Engineer: The target is a cyclophilin-like domain-containing protein from Viridibacillus.

Target sequence: MGIPHTRQPFIRLICQGSRKEFMMPTLKGTIIIQEMKGPNILYIDKTALAKYFIDFDGKEVQTNLHLQKSQSQEYRGTAEIFYFEGKDGYGGNKFANDFYIDDQDILELLEEHEGEIVELVVELI

Starting minibinder: MEELRELVRRRAKLSGVGEGGVEINHVPLSEEKAEELLRNFSDEELLEVFGLDPEEYRVLEVIRQPKPIRNMILLIAREKSAEEQ

Predicted complex (target, then binder):
Amino acid sequence: MGIPHTRQPFIRLICQGSRKEFMMPTLKGTIIIQEMKGPNILYIDKTALAKYFIDFDGKEVQTNLHLQKSQSQEYRGTAEIFYFEGKDGYGGNKFANDFYIDDQDILELLEEHEGEIVELVVELI
Amino acid sequence: MEELRELVRRRAKLSGVGEGGVEINHVPLSEEKAEELLRNFSDEELLEVFGLDPEEYRVLEVIRQPKPIRNMILLIAREKSAEEQ
């Protein structure tokens, strides 16, 4: 009774997918990079990008990326998305934070634009 | 084999830092590539493709977290003590 939420389904329902925007899986805000004692975690505003889109892992997607300075970019392919945070069993913390579409590393791309406003739309195809 | 080495070098990322010089790194691989890695790579080869010096680190554990589409391979390594060096 002490765990009100499951990590994956409930977080998705609570954060963004349970509101009327769940038919339009879009994330818009400022790109923020948070260092977590080793790996960097990419956020758009207060939302970890890989966590928000985790259920798209392994799916064929069309991704539209709109950066503040106005070139839209499209990426189509198989999404590979991983997100984990927890204890590592060796006295520290473990984090994993990946978002690929085929061989394009979306997080690495967005890290070059830290501080910019972005709109990211991910749709199943 | 050279394609797998390059894939791991490109995709491997730091996952955590534990006590006593422990480093945890991960790489997402297809089931077939994960099996190939685990079957054919020595500890020294694993350290090398994950970007760790085999003279400075030793492997503690290699974990495969299987998923239906991609496996996450974790390499858990620790800095060698002065006696080991």
């Amino acid at each position: 009774m002490g765990i009100p939420h499951t990590r994956q389904p409930f977080i998705r329902l609570i954060c963004q997918g349970s509101r009327k925007e769940f038919m339009m899986p879009t994330l818009k805000g400022t790109i923020i990079i948070q260092e977590m004692k080793g790996p960097n975690i990419l956020y758009i505003d207060k939302t970890a990008l890989a966590k928000y889109f985790i259920d798209f892992d392994g799916k064929e997607v069309q991704t539209n990326l709109h950066l503040q300075k106005s070139q839209s970019q499209e990426y189509r392919g198989t999404a590979e998305i991983f997100y984990f945070e927890g204890k590592d069993g060796y006295g520290g913390n473990k984090f994993a934070n990946d978002f690929y579409i085929d061989d394009q590393d979306i997080l690495e791309l967005l890290e070059e634009h830290e501080g910019e406003i972005v709109e990211l739309v991910v749709e199943l195809i | 084999m050279e394609e797998l080495r390059e894939l791991v070098r490109r995709r491997a990322k730091l996952s955590g830092v534990g006590e006593g010089g422990v480093e945890i790194n991960h790489v997402p691989l297809s089931e077939e590539k994960a099996e190939e890695l685990l079957r054919n790579f020595s500890d020294e080869e694993l350290l090398e493709v994950f970007g760790l010096d085999p003279e400075e680190y030793r492997v503690l554990e290699v974990i495969r977290q299987p998923k239906p589409i991609r496996n996450m391979i974790l390499l858990i390594a620790r800095e060698k003590s002065a006696e080991e060096q």

Analyst: All structures and binding changes discussed here are computational predictions, not experimental observations.

Engineer: The first trial gives the binder methionine in place of Leu14, tryptophan in place of Val17, isoleucine in place of Glu19 and aspartate in place of Glu61. What happens?

Analyst: Leu14 rests on target Gly38 and Pro39, Val17 grazes target Lys37, and both Glu61 and the Glu19 backbone hydrogen-bond to target Tyr90. The variant is expected to be a weaker binder. It has no reliable pose to explain why, and the starting design remains the template, our best so far.

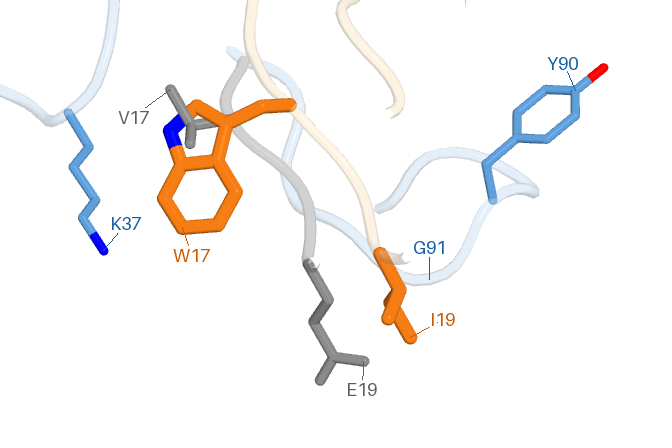
Tryptophan in place of Val17 and isoleucine in place of Glu19 (old side chains gray, new orange), with target Lys37, Tyr90 and Gly91 (blue). Only one of the repeated predictions is pictured each time, with dashes for its possible hydrogen bonds; the text counts only contacts that most of the models share.

Engineer: What about glutamate in place of Lys13, threonine in place of Ser15, isoleucine in place of Glu19 and valine in place of Ile24?

Analyst: Lys13 forms salt bridges with target Asp98 and Asp105, Ser15 and Glu19 pair with the target backbone, and Ile24 meets target Asp88. This is expected to reduce affinity sharply. Glutamate may repel the aspartates, though its effect is not isolated.

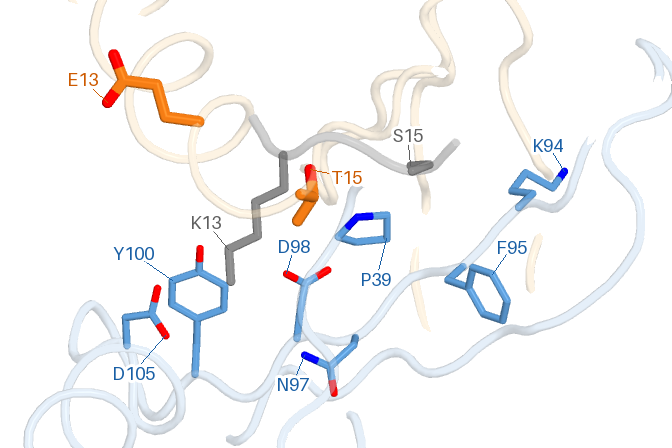
Threonine in place of Ser15 and glutamate in place of Lys13, overlaid on the template pose with target Phe95, Asp98 and Asp105.

Engineer: And glutamine in place of both Lys33 and Leu74, with lysine in place of both Pro66 and Glu79?

Analyst: Only Leu74 reaches the target, brushing its Lys94. The calculation strongly disfavors this set, which the contacts do not explain.

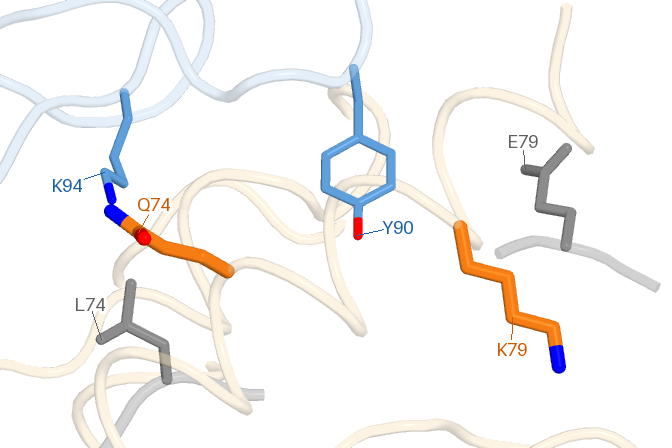
Glutamine in place of Leu74 and lysine in place of Glu79, overlaid on the template pose with target Tyr90 and Lys94.

Engineer: Tyrosine in place of Val17 and alanine in place of Glu61?

Analyst: Val17 skims target Lys37, and Glu61 bonds to target Tyr90. Weaker binding is expected, perhaps from crowding by tyrosine or because alanine cannot keep that hydrogen bond.

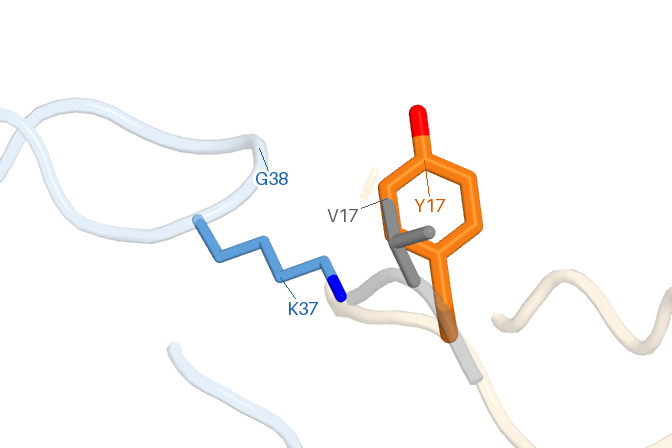
Tyrosine in place of Val17, with target Lys37 and Gly38.

Engineer: How about lysine in place of Glu61, glutamate in place of Gln65, leucine in place of Met72 and methionine in place of Ile76?

Analyst: Glu61 and Ile76 engage target Tyr90, Met72 lies against target Phe82, and Gln65 has no stable partner. A much weaker binder is expected. Disturbed contacts with those aromatic rings could be responsible.

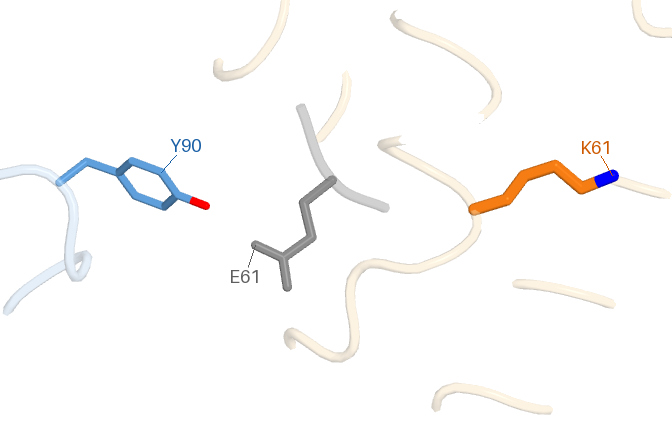
Lysine in place of Glu61, overlaid on the template pose with target Tyr90.

Engineer: Leucine in place of Pro28 and alanine in place of Ile69?

Analyst: Pro28, in the second strand, touches target Phe82, while Ile69, in a loop, touches target Gly58. The pair is expected to enhance affinity and enters the template. Leu28 reaches target Glu80, Phe82 and Asp98, Ala69 makes no lasting contact, and binder Arg11 gains a hydrogen bond to the target's Asp102 backbone. Leucine plausibly covers this surface more fully.

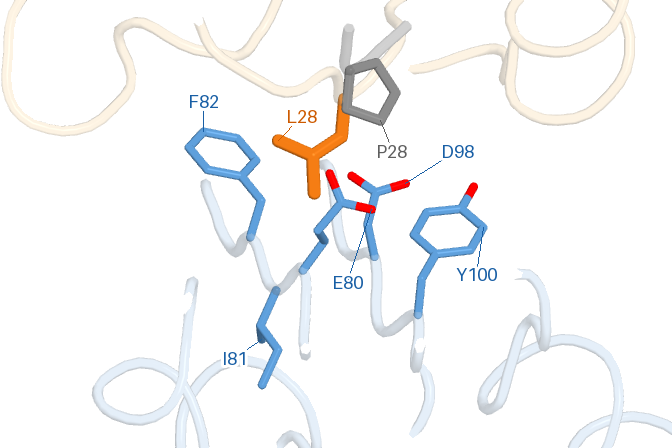
Leucine in place of Pro28, with target Glu80, Phe82 and Asp98.

Engineer: What of asparagine in place of His26, phenylalanine in place of Leu29, methionine in place of Ser30 and threonine in place of Ile76?

Analyst: His26 hydrogen-bonds to target Asp98, Leu29 and Ser30 graze target Glu80, and Ile76 leans on target Tyr90. The calculation heavily disfavors this. The smaller asparagine and threonine may fall short of their partners.

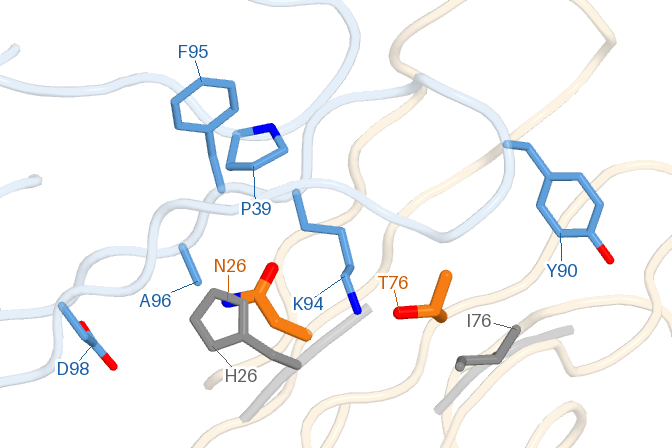
Asparagine in place of His26 and threonine in place of Ile76, with target Tyr90 and Asp98.

Engineer: Valine in place of Lys13 and glutamine in place of Glu19?

Analyst: Lys13 pairs with target Asp98 and Asp105, and Glu19 meets target Tyr90 and Gly91. Affinity is expected to fall steeply. Glutamine could keep a backbone hydrogen bond, so the lost lysine charge seems the likelier cause.

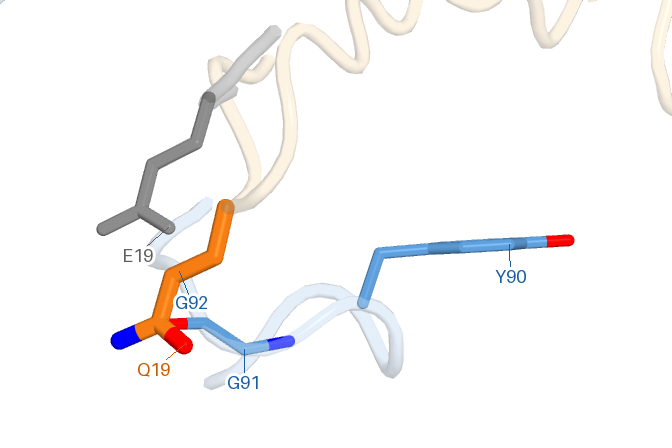
Glutamine in place of Glu19, with target Tyr90 and Gly91.

Engineer: And aspartate in place of Val17, threonine in place of Ser30, glycine in place of Lys67 and valine in place of Arg70?

Analyst: In this template, Val17 and Ser30 only brush the target, and Lys67 and Arg70 lack steady partners. The variant is expected to be a stronger binder and becomes the template. Val70 contacts target Glu80 and makes a backbone hydrogen bond to target Asp57. Binder Pro68 now meets target Ile54 and Asp57, and binder Gln65 meets target Phe84. The loop probably settles closer, though no single substitution can be credited.

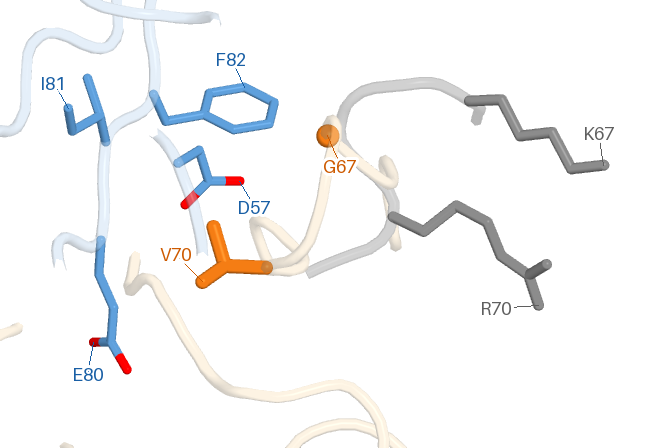
Valine in place of Arg70 and glycine in place of Lys67, with target Asp57 and Glu80, the old binder overlaid on the new pose.

Engineer: Leucine in place of Lys13, glutamate in place of Gly16, tyrosine in place of Gln65 and histidine in place of Val70?

Analyst: Lys13 holds its salt bridges, Gly16 skims target Gly38, Gln65 touches target Phe84, and Val70 engages target Asp57. Far weaker binding is expected, with the missing lysine again a suspect.

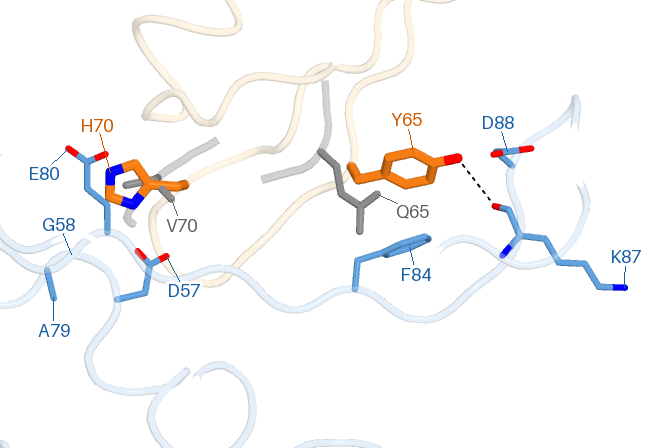
Histidine in place of Val70 and tyrosine in place of Gln65, with target Asp57, Glu80 and Phe84.

Engineer: What about glutamine in place of Arg11 and phenylalanine in place of Leu28?

Analyst: Arg11, in the first helix, forms a salt bridge with target Glu80, and both residues touch target Tyr100. This is expected to reduce affinity greatly. Glutamine lacks the charge, and phenylalanine may be too bulky.

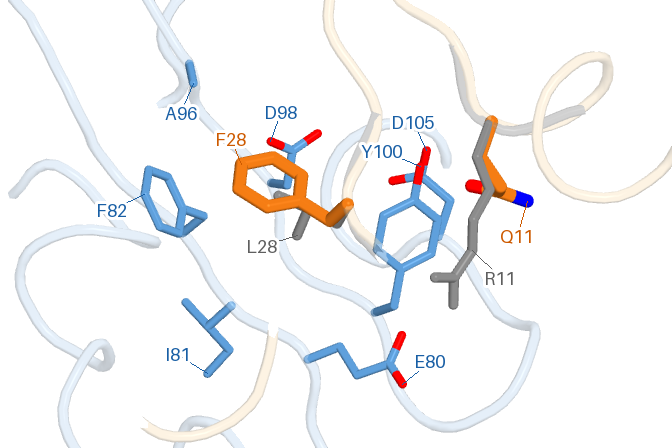
Phenylalanine in place of Leu28 and glutamine in place of Arg11, overlaid on the template pose with target Glu80, Phe82 and Tyr100.

Engineer: Lysine in place of Arg11 and tyrosine in place of Leu74?

Analyst: Arg11 engages target Glu80, Tyr100 and Asp102, and Leu74 rests on target Lys94. The pair is strongly disfavored by the calculation. Lys11 keeps the salt bridge but loses the bond to the target's Asp102 backbone. Binder Tyr74 adds target Ala96, while binder His26 stops packing against target Asp98. Arginine's branched hydrogen-bonding tip may matter beyond its charge, although tyrosine could share the blame.

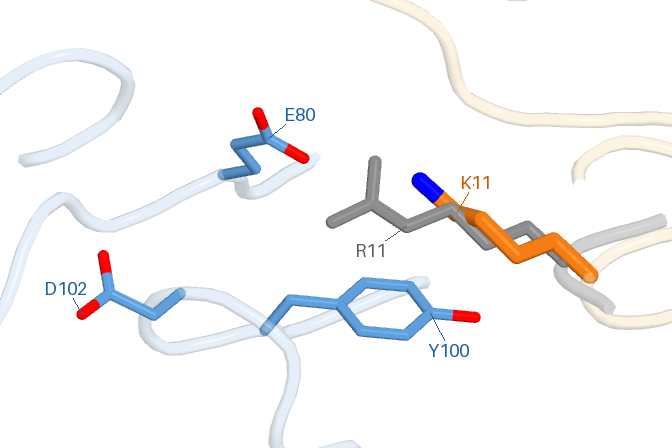
Lysine in place of Arg11, with target Glu80, Tyr100 and Asp102.

Engineer: Valine in place of both Arg11 and Arg78, phenylalanine in place of Val22 and asparagine in place of Ala69?

Analyst: Arg11 has those same partners, Val22 and, faintly, Arg78 touch target Tyr90, and Ala69 now bonds to target Asp57. A much weaker binder is expected, possibly because valine cannot replace Arg11's polar contacts.

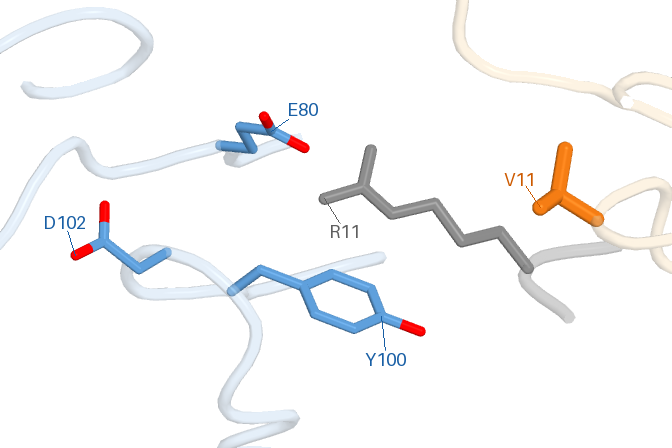
Valine in place of Arg11, with target Glu80, Tyr100 and Asp102.

Engineer: How about glutamine in place of Glu61, arginine in place of Ala69 and alanine in place of both Gly67 and Val70?

Analyst: Glu61 bonds to target Tyr90. Gly67 grazes target Asp57, which Ala69 and Val70 hold through their backbones. The set is expected to reduce affinity. Gln61 keeps its bond, but the substituted loop residues let go, and binder Lys13 loses target Asp105. Loop detachment is a likely cause.

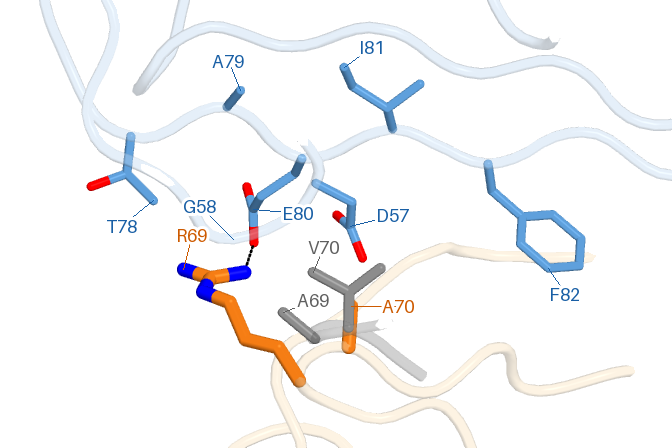
Arginine in place of Ala69 and alanine in place of Val70, with target Asp57 and Glu80.

Engineer: Valine in place of Asp17, glutamate in place of Arg39, asparagine in place of Pro68 and arginine in place of Val70?

Analyst: Asp17 brushes target Lys37, Arg39 has no stable contact, and Pro68 and Val70 lie against target Asp57. The calculation disfavors this. Asn68 bonds to the target's Ile54 backbone and Arg70 adds a salt bridge with target Glu80, but binder Leu28 loses target Tyr100. The new polar bonds may not repay the cost of shedding water.

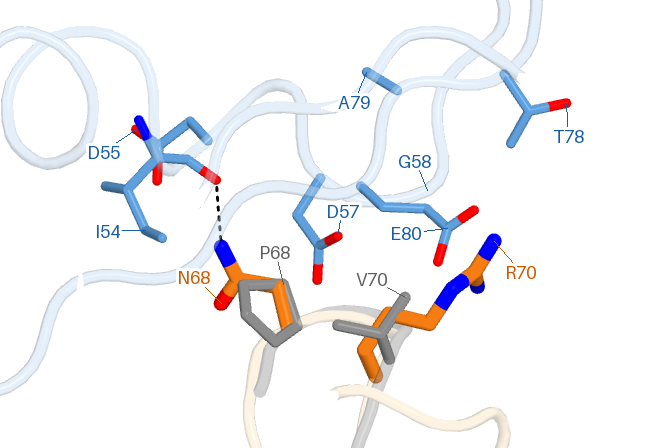
Arginine in place of Val70 and asparagine in place of Pro68, with target Ile54, Asp57 and Glu80.

Engineer: And arginine in place of Glu23, lysine in place of Pro66 and glutamine in place of both Leu60 and Pro68?

Analyst: Glu23 lacks a steady partner, Pro66 grazes target Phe82, Leu60 touches target Tyr90, and Pro68 meets target Ile54 and Asp57. This is favored by the calculation and becomes the template. Gln68 hydrogen-bonds to the target backbone at Asp55 and Asp57, while the other substitutions leave their contacts unchanged. Binder Leu28 gains target Glu80 and Ile81, and binder Asp17 settles against target Lys37. Glutamine's amide may secure the loop, though it is not tested alone.

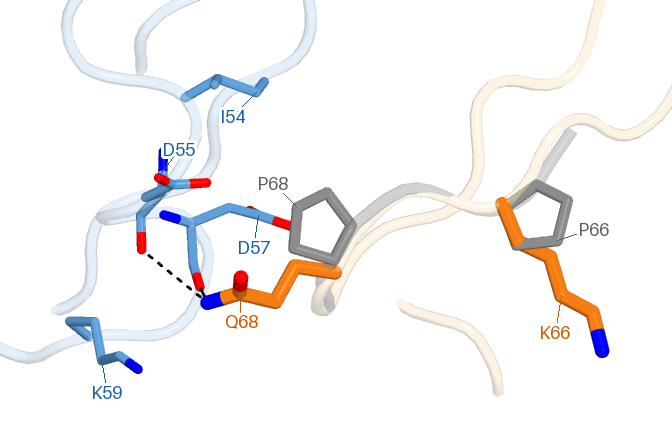
Glutamine in place of Pro68 and lysine in place of Pro66, with target Asp55 and Asp57.

Engineer: Phenylalanine in place of Lys13 and serine in place of Ala69?

Analyst: Lys13 bridges target Asp98 and Asp105, and Ala69 bonds to target Asp57. Far weaker binding is expected. The pose shifts, with Phe13 against target Phe84 and Lys94 through Ala96, and Ser69 bonded to target Glu80. The salt bridges may therefore help orient the binder.

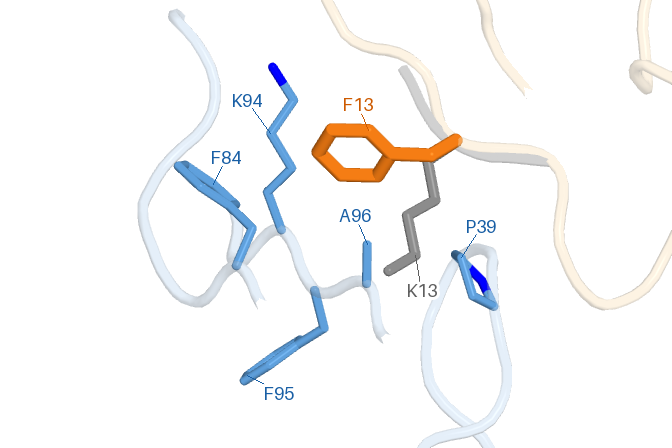
Phenylalanine in place of Lys13, with target Phe84 and Phe95, the old binder overlaid on the new pose.

Engineer: Histidine in place of Leu14, asparagine in place of Glu19, isoleucine in place of Glu61 and leucine in place of Gln68?

Analyst: They contact target Gly38, Gly91, Tyr90 and Asp57, respectively. The calculation strongly disfavors the set, perhaps because isoleucine and leucine side chains cannot form hydrogen bonds.

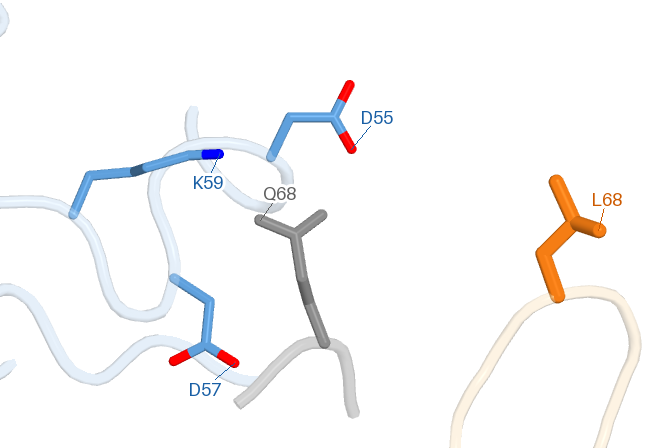
Leucine in place of Gln68, overlaid on the template pose with target Asp55 and Asp57.

Engineer: What about alanine in place of both Leu14 and Glu61, arginine in place of Gln65 and tyrosine in place of Lys66?

Analyst: In order, they touch target Gly38, Tyr90, Phe84 and, lightly, Phe82. This is expected to reduce affinity sharply. The alanines may give up useful contacts, but there is no dependable pose to check.

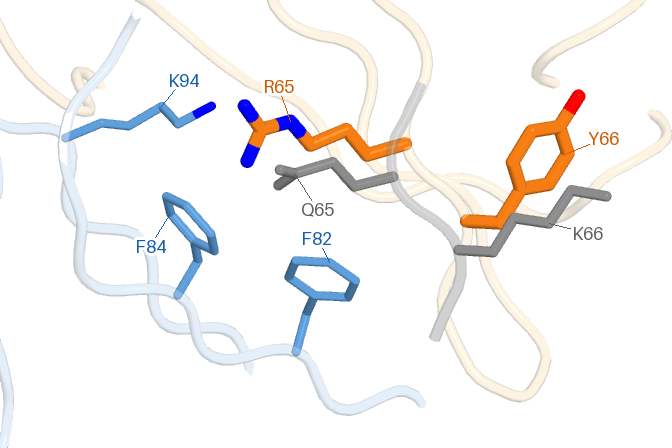
Arginine in place of Gln65 and tyrosine in place of Lys66, overlaid on the template pose with target Phe82 and Phe84.

Engineer: Which design is best overall?

Analyst: The template combining the sixth, ninth and sixteenth trials has a confidently modelled interface and is expected to be a much stronger binder than the start.

Its sequence: MEELRELVRRRAKLSGDGEGGVRINHVLLTEEKAEELLRNFSDEELLEVFGLDPEEYRVQEVIRQKGQAVNMILLIAREKSAEEQ

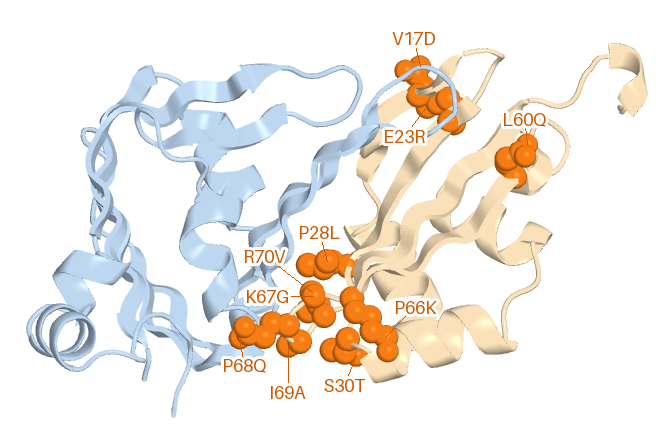
The final complex, with the target pale blue, the binder pale orange and side chains that differ from the start as orange spheres.

Engineer: So what does this target want from a binder?

Analyst: The predictions favor well-placed positive charges: binder Arg11 against target Glu80 and the Asp102 backbone, and binder Lys13 between target Asp98 and Asp105. They favor nonpolar side chains on the aromatic rings, with binder Leu28 and Met72 on target Phe82, and binder Val22 and Ile76 on target Tyr90. Hydrogen bonds from binder His26 and Glu61 to target Asp98 and Tyr90 persist. The preferred binder loop, with Gly67, Gln68, Ala69 and Val70, hugs target Asp57.

Designs fare worse in the calculation when they replace binder Arg11 or Lys13, pull that loop away, or trade hydrogen-bonding side chains for nonpolar ones. Because every trial combines substitutions, each position's preference remains an inference.